# Tuning a minibinder against bacterial methionine aminopeptidase

The target was a bacterial methionine aminopeptidase, the enzyme that removes the initiator methionine from new proteins. The site consisted mostly of loops, with a few strand residues, and offered aromatic rings, histidines, acidic side chains and exposed backbone.

Target sequence: MVTIKSKREIELMKKAGRIVALAHQEVSKYVKPGVSTLELDTIVEKVIRQNNAIPSFLGYGGFPGSACTSVNEQVVHGIPSKKVILKEGDIIGIDIGAIYKGYHGDSAWSYPVGTISKEAQDLLDVTKQSLFEGLKQAKAGNRLSDISHAIQVYAEAHGYSIVREFVGHGLGKNLHEDPQIPNYGLPHKGILLKAGMTVAIEPMVNIGRKEVKVLSDNWTAVTVDKSLSAHFEHSILITEDDCVIFTTLKEES

Starting binder, a helical design of 63 residues: MTHEELAQAMRFANLNFWYDAAEALRQGKGRRELRRLLDRYFPEASPAEKEEMIEALLELFRR

This is the structural model for those sequences.
Amino acid sequence: MVTIKSKREIELMKKAGRIVALAHQEVSKYVKPGVSTLELDTIVEKVIRQNNAIPSFLGYGGFPGSACTSVNEQVVHGIPSKKVILKEGDIIGIDIGAIYKGYHGDSAWSYPVGTISKEAQDLLDVTKQSLFEGLKQAKAGNRLSDISHAIQVYAEAHGYSIVREFVGHGLGKNLHEDPQIPNYGLPHKGILLKAGMTVAIEPMVNIGRKEVKVLSDNWTAVTVDKSLSAHFEHSILITEDDCVIFTTLKEES
Amino acid sequence: MTHEELAQAMRFANLNFWYDAAEALRQGKGRRELRRLLDRYFPEASPAEKEEMIEALLELFRR
Repeated sequence: MVTIKSKREIELMKKAGRIVALAHQEVSKYVKPGVSTLELDTIVEKVIRQNNAIPSFLGYGGFPGSACTSVNEQVVHGIPSKKVILKEGDIIGIDIGAIYKGYHGDSAWSYPVGTISKEAQDLLDVTKQSLFEGLKQAKAGNRLSDISHAIQVYAEAHGYSIVREFVGHGLGKNLHEDPQIPNYGLPHKGILLKAGMTVAIEPMVNIGRKEVKVLSDNWTAVTVDKSLSAHFEHSILITEDDCVIFTTLKEES
Repeated sequence: MTHEELAQAMRFANLNFWYDAAEALRQGKGRRELRRLLDRYFPEASPAEKEEMIEALLELFRR
């Protein structure tokens, strides 16, 4: 069942989303060659806890970090490690979740490490824009797959592929709630979007083929062909007009 | 169709399901919560298929 959030719940989720955005703002200052993914994870946890929140991912299903840190061909759920050192030319997806007074915010962003290739930069730009093409469709009266379709069409028009095994989702008191929101599909299908729904929209886009596999650590998803993958995500509120982004520091976003 | 093969198929069909199921079992929850997750993530599966999926998950995590 898809829930409609109350005004009180929405205010809590705005605060949770803002905390995730603060963690992204701070951690982005340290995404540079020579930094370990464990150092980035420590920064994320510190920001979350300093803002009276709890990391959503830490201990969830046994996940050992506060952030997921996914380098290059790692699609999602990369494990922060002192042995994983960022290098010039890498890209890294950082996924951050925070619980504020029992409510989740969830956002991912892919960052360049130093100067990256044009090929890598184009992937980041297209994946980011595919998220915002989906968000343009996120309003009451549209169908769920209008979001999904807008993401797919944009990414595939640039020659990239959409990861199928991981999808957007509702969130609130639980990290994952109804509905599931694929990043692909035909338009005008699925549930009717209603004001007060809260969801995470999160395209994962591969430069190469769509196929992914999970590593022997049981967490890290990678592209089968070892090509680059990028991940962008916002948590949002559906309204009668444009959606409201929770996971931002900007008031007009 | 072995329980291990079924568990791997469920994992690759939806990673969010897999992680939610793992968390539920880590918290000591059982068949009732696994059924709720299956109803959410695999609504088109039959009751018999969901029961087999529950058995597969419980067997895998018991090891």

All structures and outcomes here were predicted by a structural model and have not been verified by experiment. Each trial was compared with the parent sequence, meaning the best design up to that point.

## The aromatic pocket and its rim

Trial 1 made F12L/Y19W. Binder Phe12, in helix 1, only grazed the target, while Tyr19, in helix 2, hydrogen-bonded to target His77 and lay against it and Trp219. The pair was expected to enhance affinity greatly and became the parent sequence. Leu12 rested on target Lys213, and Trp19 nestled among target Phe57, Tyr60, Phe63, His77, His176 and Trp219, with a hydrogen bond to the Tyr60 backbone. The larger indole probably filled this pocket better, although the trial did not separate the two mutations.

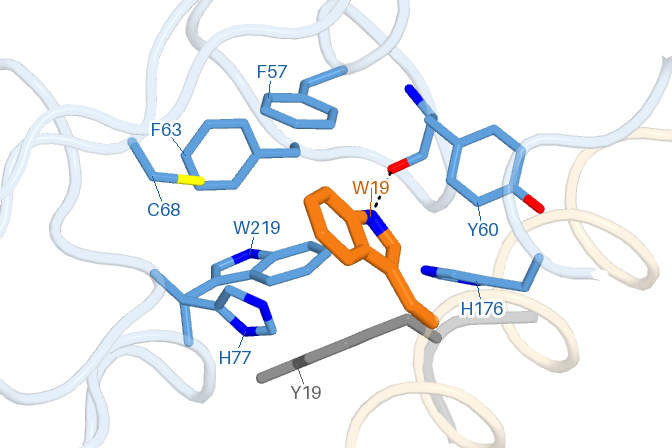
Y19W, with the old side chain gray, the new one orange and target residues blue, including Phe57, Tyr60, Phe63, His77, His176 and Trp219. Throughout, dashed lines are the polar contacts of just the one model drawn; the discussion ignores those that don't recur across predictions.

Trial 2, W19F/E23N, changed that pocket tryptophan along with binder Glu23, which touched target Tyr60 and hydrogen-bonded to the Gly61 backbone. A large reduction in affinity was expected. Phe19 reached only target Tyr60 and Trp219, and although Asn23 preserved the Gly61 bond, binder Arg26 moved its own bond from target Gly59 to Gly61. An underfilled pocket probably explained part of the loss.

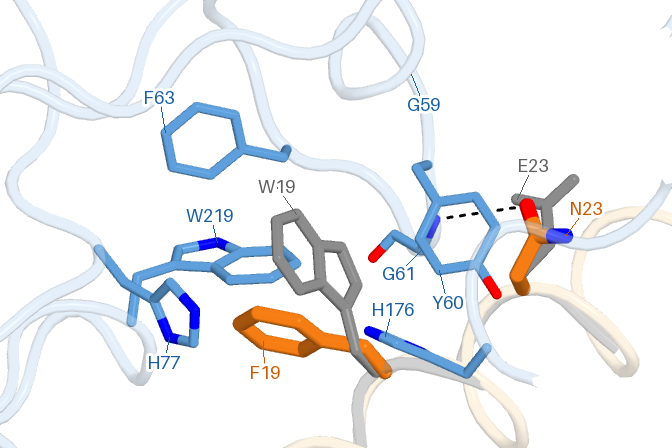
W19F/E23N, with target residues including Gly59, Tyr60, Gly61 and Trp219.

In trial 3, A22L/L60F replaced binder Ala22, which sat against target Gly61, and Leu60, a helix 4 residue with no lasting target contact. This combination was expected to enhance affinity, and both mutations were carried forward. Leu22 spanned target Gly61 and Trp219, while Phe60 merely brushed Asn218. Extra nonpolar cover at the pocket rim may have helped, but neither mutation was tested alone.

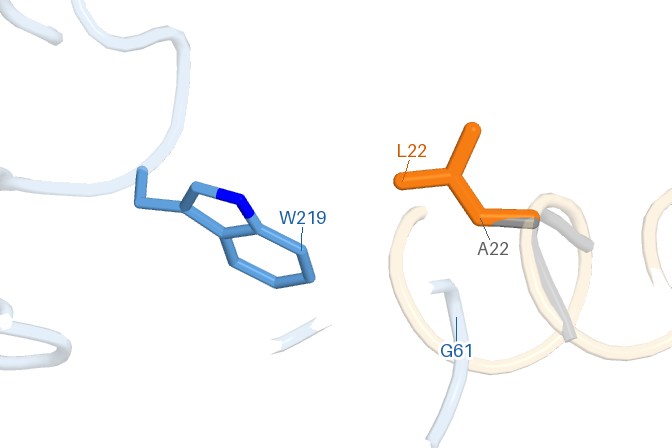
A22L beside target Gly61 and Trp219.

## The flanks of the interface

Trial 4 tested R11L, where the binder's arginine lay on target Val214 and hydrogen-bonded to Asn218. Expected affinity was about the same, so the parent sequence stayed. Leu11 kept the Val214 contact, which suggested that the lost Asn218 bond contributed little.

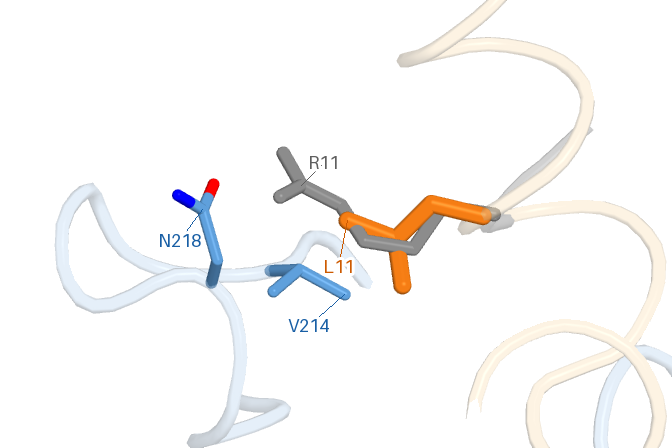
R11L beside target Val214 and Asn218.

Trial 5 combined D20L/R40K. Binder Asp20 hydrogen-bonded to target Tyr60 and His176. Arg40, in helix 3, bonded to the backbone of target His176 and Glu177 and formed a salt bridge with Asp178. The mutations were expected to reduce affinity sharply. The variant could not be placed reliably on the target, so its contacts were unknown. Leucine's inability to replace the aspartate's hydrogen bonds was one plausible cause, and lysine also offered fewer hydrogen-bond donors than arginine.

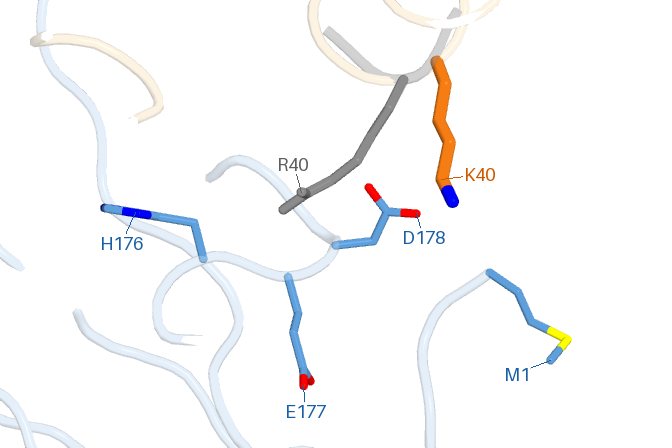
R40K, with target residues including His176, Glu177 and Asp178.

Trial 6, L12Q/R40S, altered the same arginine and binder Leu12, which leaned on target Lys213. Reduced affinity was expected. Gln12 made only glancing contacts, and Ser40 hydrogen-bonded to target Asp178 without the salt bridge or backbone bonds. Binder Trp19 also lost its bond to target Tyr60. Serine was probably too short to stand in for arginine, though either flank could have caused the loss.

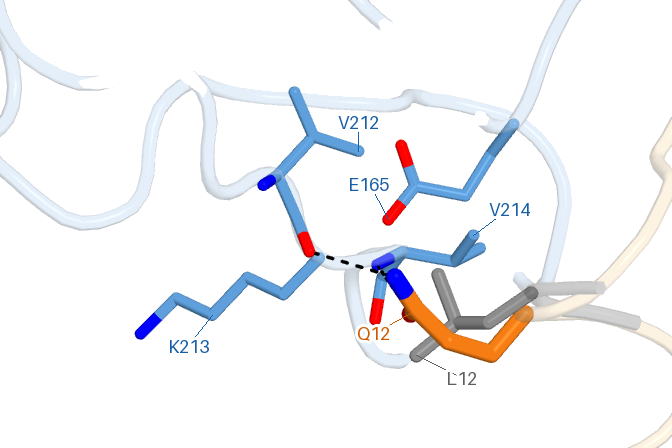
L12Q near target Glu165, Val212, Lys213 and Val214.

## Helix 2 and the residues leading into it

Trial 7 introduced L15M. Binder Leu15 touched target His77 and Phe166, and its backbone hydrogen-bonded to that of Glu165. Affinity was expected to remain essentially unchanged, and leucine was retained. Met15 held the backbone bond and the Phe166 contact, so another flexible nonpolar side chain seemed adequate, even though the His77 contact disappeared and binder Leu22 parted from target Trp219.

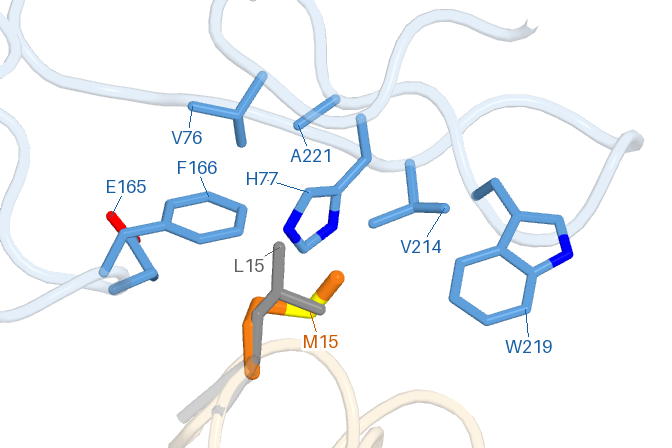
L15M, with target residues including His77, Glu165 and Phe166.

Trial 8 made W19F alone, removing the binder indole that touched six target rings. This mutation was expected to reduce affinity. Phe19 contacted only target His77 and Trp219 and had no ring NH to offer the Tyr60 backbone. With the position isolated, tryptophan's size and hydrogen bond were the likely reasons for its advantage.

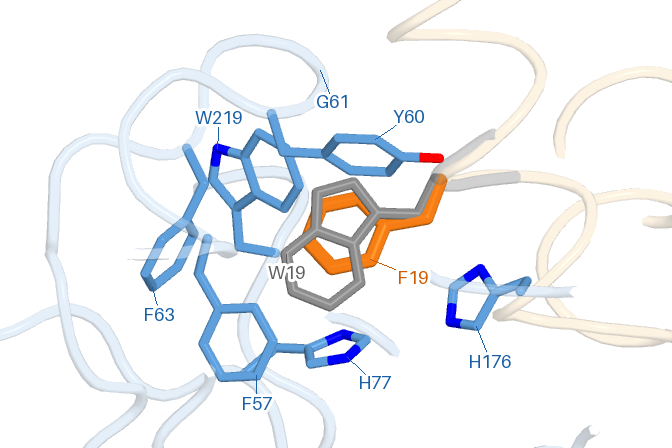
W19F among target residues including Phe57, Tyr60, Phe63, His77, His176 and Trp219.

In trial 9, D20Q replaced the binder aspartate that bridged target Tyr60 and His176. The expected result was a steep reduction in affinity, and no dependable binding geometry emerged. Since glutamine can also form hydrogen bonds, polarity alone was apparently insufficient. The position probably needed aspartate's charge, its shorter reach, or both.

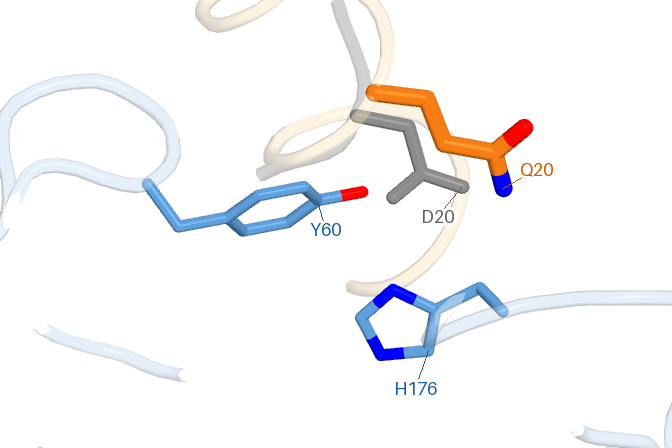
D20Q beside target Tyr60 and His176.

Trial 10, A13S, added a hydroxyl to a binder residue in helix 1 that only skimmed target Glu165. No appreciable change in affinity was expected, and the mutation was not kept. Ser13 was just as loosely engaged, presumably too far away to gain a partner.

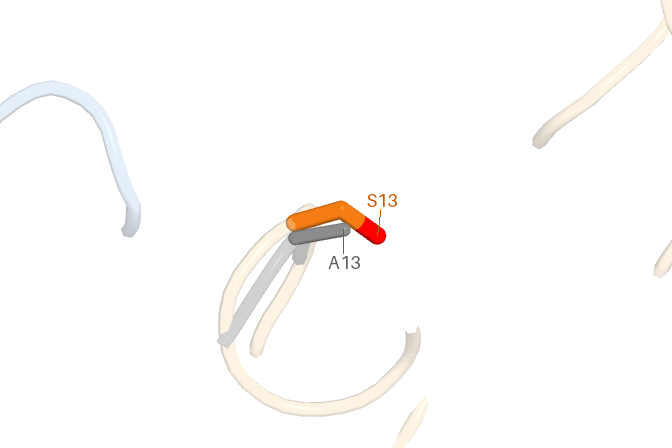
A13S, with no target residue near enough to be drawn.

Trial 11 put an aromatic ring, through D20Y, where the binder's carboxylate bonded to target Tyr60 and His176. It was expected to reduce affinity severely, and the model settled on no trustworthy complex. Tyrosine may have been too bulky, and like leucine and glutamine it lacked the compact negative group.

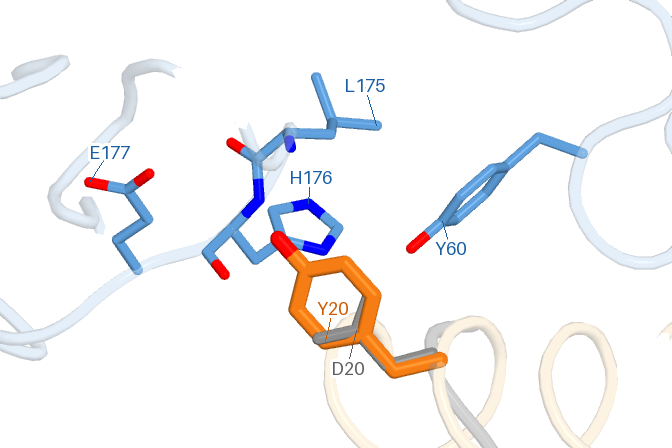
D20Y laid onto the earlier design's pose, beside target Tyr60, Leu175, His176 and Glu177.

## The Val214 strand and the Gly61 loop

Trial 12 tested L12Y, at a binder leucine whose only steady partner was target Lys213. Enhanced affinity was expected, and this variant became the parent sequence. Tyr12 lay across target Glu165, Lys213 and Val214 and hydrogen-bonded to the Val214 backbone. A ring with a polar tip probably suited this strand because it could both cover side chains and bond to exposed backbone. The gain came despite binder Arg11 losing its bond to target Asn218.

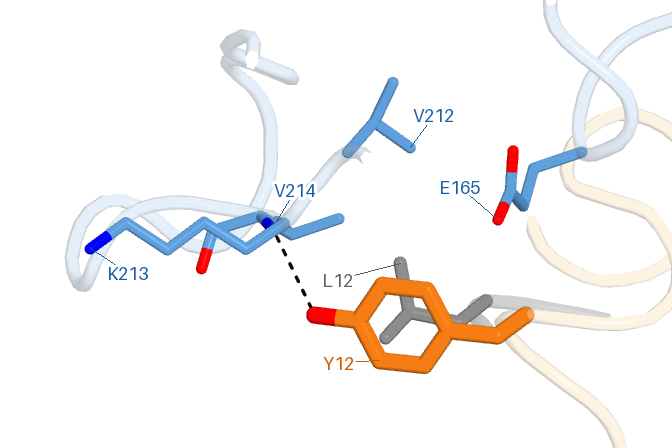
L12Y beside target Glu165, Val212, Lys213 and Val214.

Trial 13, R11V/Y12W, changed that strand-bound tyrosine and binder Arg11, which rested on target Val214. Together they were expected to reduce affinity greatly. Val11 still touched Val214, and Trp12 covered Lys213 and Val214 but lost the backbone bond and the Glu165 contact. The earlier tolerance of R11L pointed toward position 12, although valine's poor fit in helices could also have mattered.

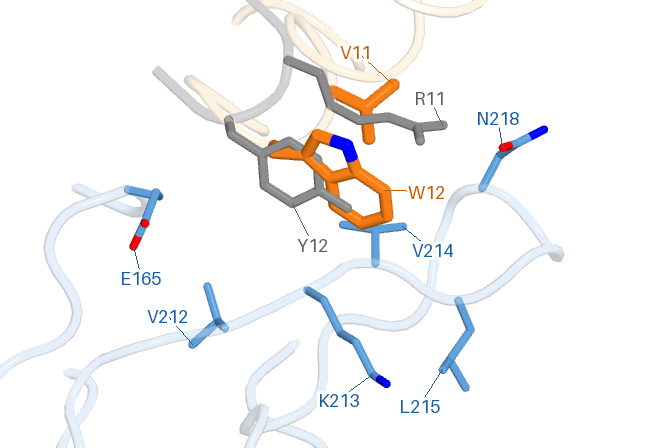
R11V/Y12W, with target residues including Glu165, Lys213, Val214 and Asn218.

Trial 14 paired L22F/E23D. Binder Leu22 touched target Gly61 and Trp219, while Glu23 engaged Tyr60 and the Gly61 backbone. Expected affinity fell by a wide margin. Phe22 lost Trp219, and although Asp23 kept glutamate's partners, binder Arg26 lost its bond to target Gly59. A rigid ring and a shorter acid may have fitted the loop poorly, but these modest contact changes did not fully explain so large a drop.

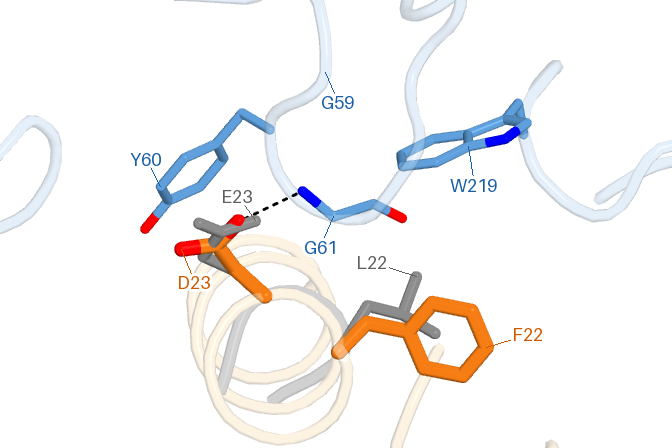
L22F/E23D beside target Gly59, Tyr60, Gly61 and Trp219.

In trial 15, Y12R/E23D replaced the binder's tyrosine on the Val214 strand and its glutamate on the Gly61 loop. The variant was expected to have reduced affinity. Arg12 barely reached target Glu165, despite their opposite charges. Asp23 held its loop contacts, but binder Arg26 again lost the Gly59 bond, as in every variant that shortened residue 23. Either loss could have contributed.

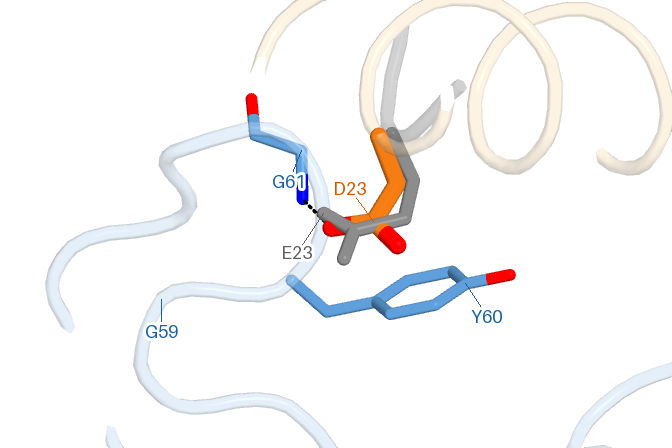
E23D beside target Gly59, Tyr60 and Gly61.

Trial 16, Y12L/L22M, exchanged the binder tyrosine bonded to target Val214 and the leucine spanning target Gly61 and Trp219. A reduction in affinity was expected. Leu12 touched only target Val212, and Met22 only Gly61. Undoing the favorable L12Y probably accounted for at least some of this, leaving methionine's effect unclear.

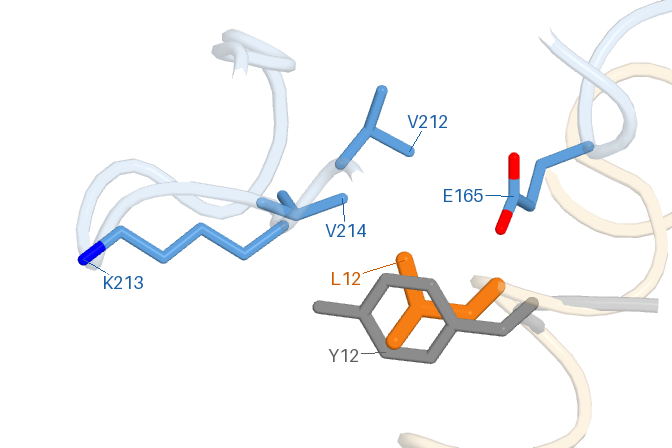
Y12L beside target Glu165, Val212, Lys213 and Val214.

## The interface as a whole

The best design came from trial 12 and carried F12Y/Y19W/A22L/L60F relative to the start. Its interface was modelled with confidence, and its affinity was expected to be greatly enhanced over the starting binder's.

Final sequence: MTHEELAQAMRYANLNFWWDALEALRQGKGRRELRRLLDRYFPEASPAEKEEMIEALLEFFRR

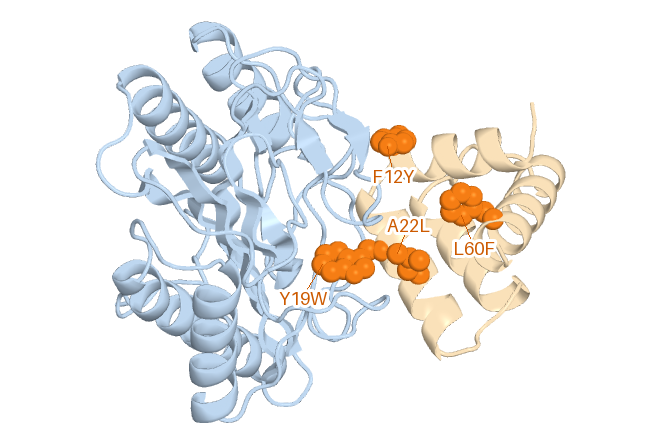
The final complex, with the target pale blue, the binder pale orange and side chains that differ from the start as orange spheres.

The predictions favored three binder residues most clearly: tryptophan at 19 to fill the aromatic pocket, aspartate at 20 to bridge target Tyr60 and His176, and tyrosine at 12 to cover and hydrogen-bond to the Val214 strand. Support for leucine at 22, glutamate at 23 and arginine at 40 was less direct, since it came from paired mutations, and any role for Phe60 remained uncertain. Binder Asn14, Asn16, Arg26 and Tyr41 also made contacts but were never varied.

Leucine at 11, serine at 13 and methionine at 15 were tolerated without predicted benefit. The predictions argued against a smaller ring at 19 and against neutral or bulkier replacements for Asp20. More tentatively, they disfavored residues at 12 that missed the strand's backbone, phenylalanine at 22, and shorter side chains at 23 or 40.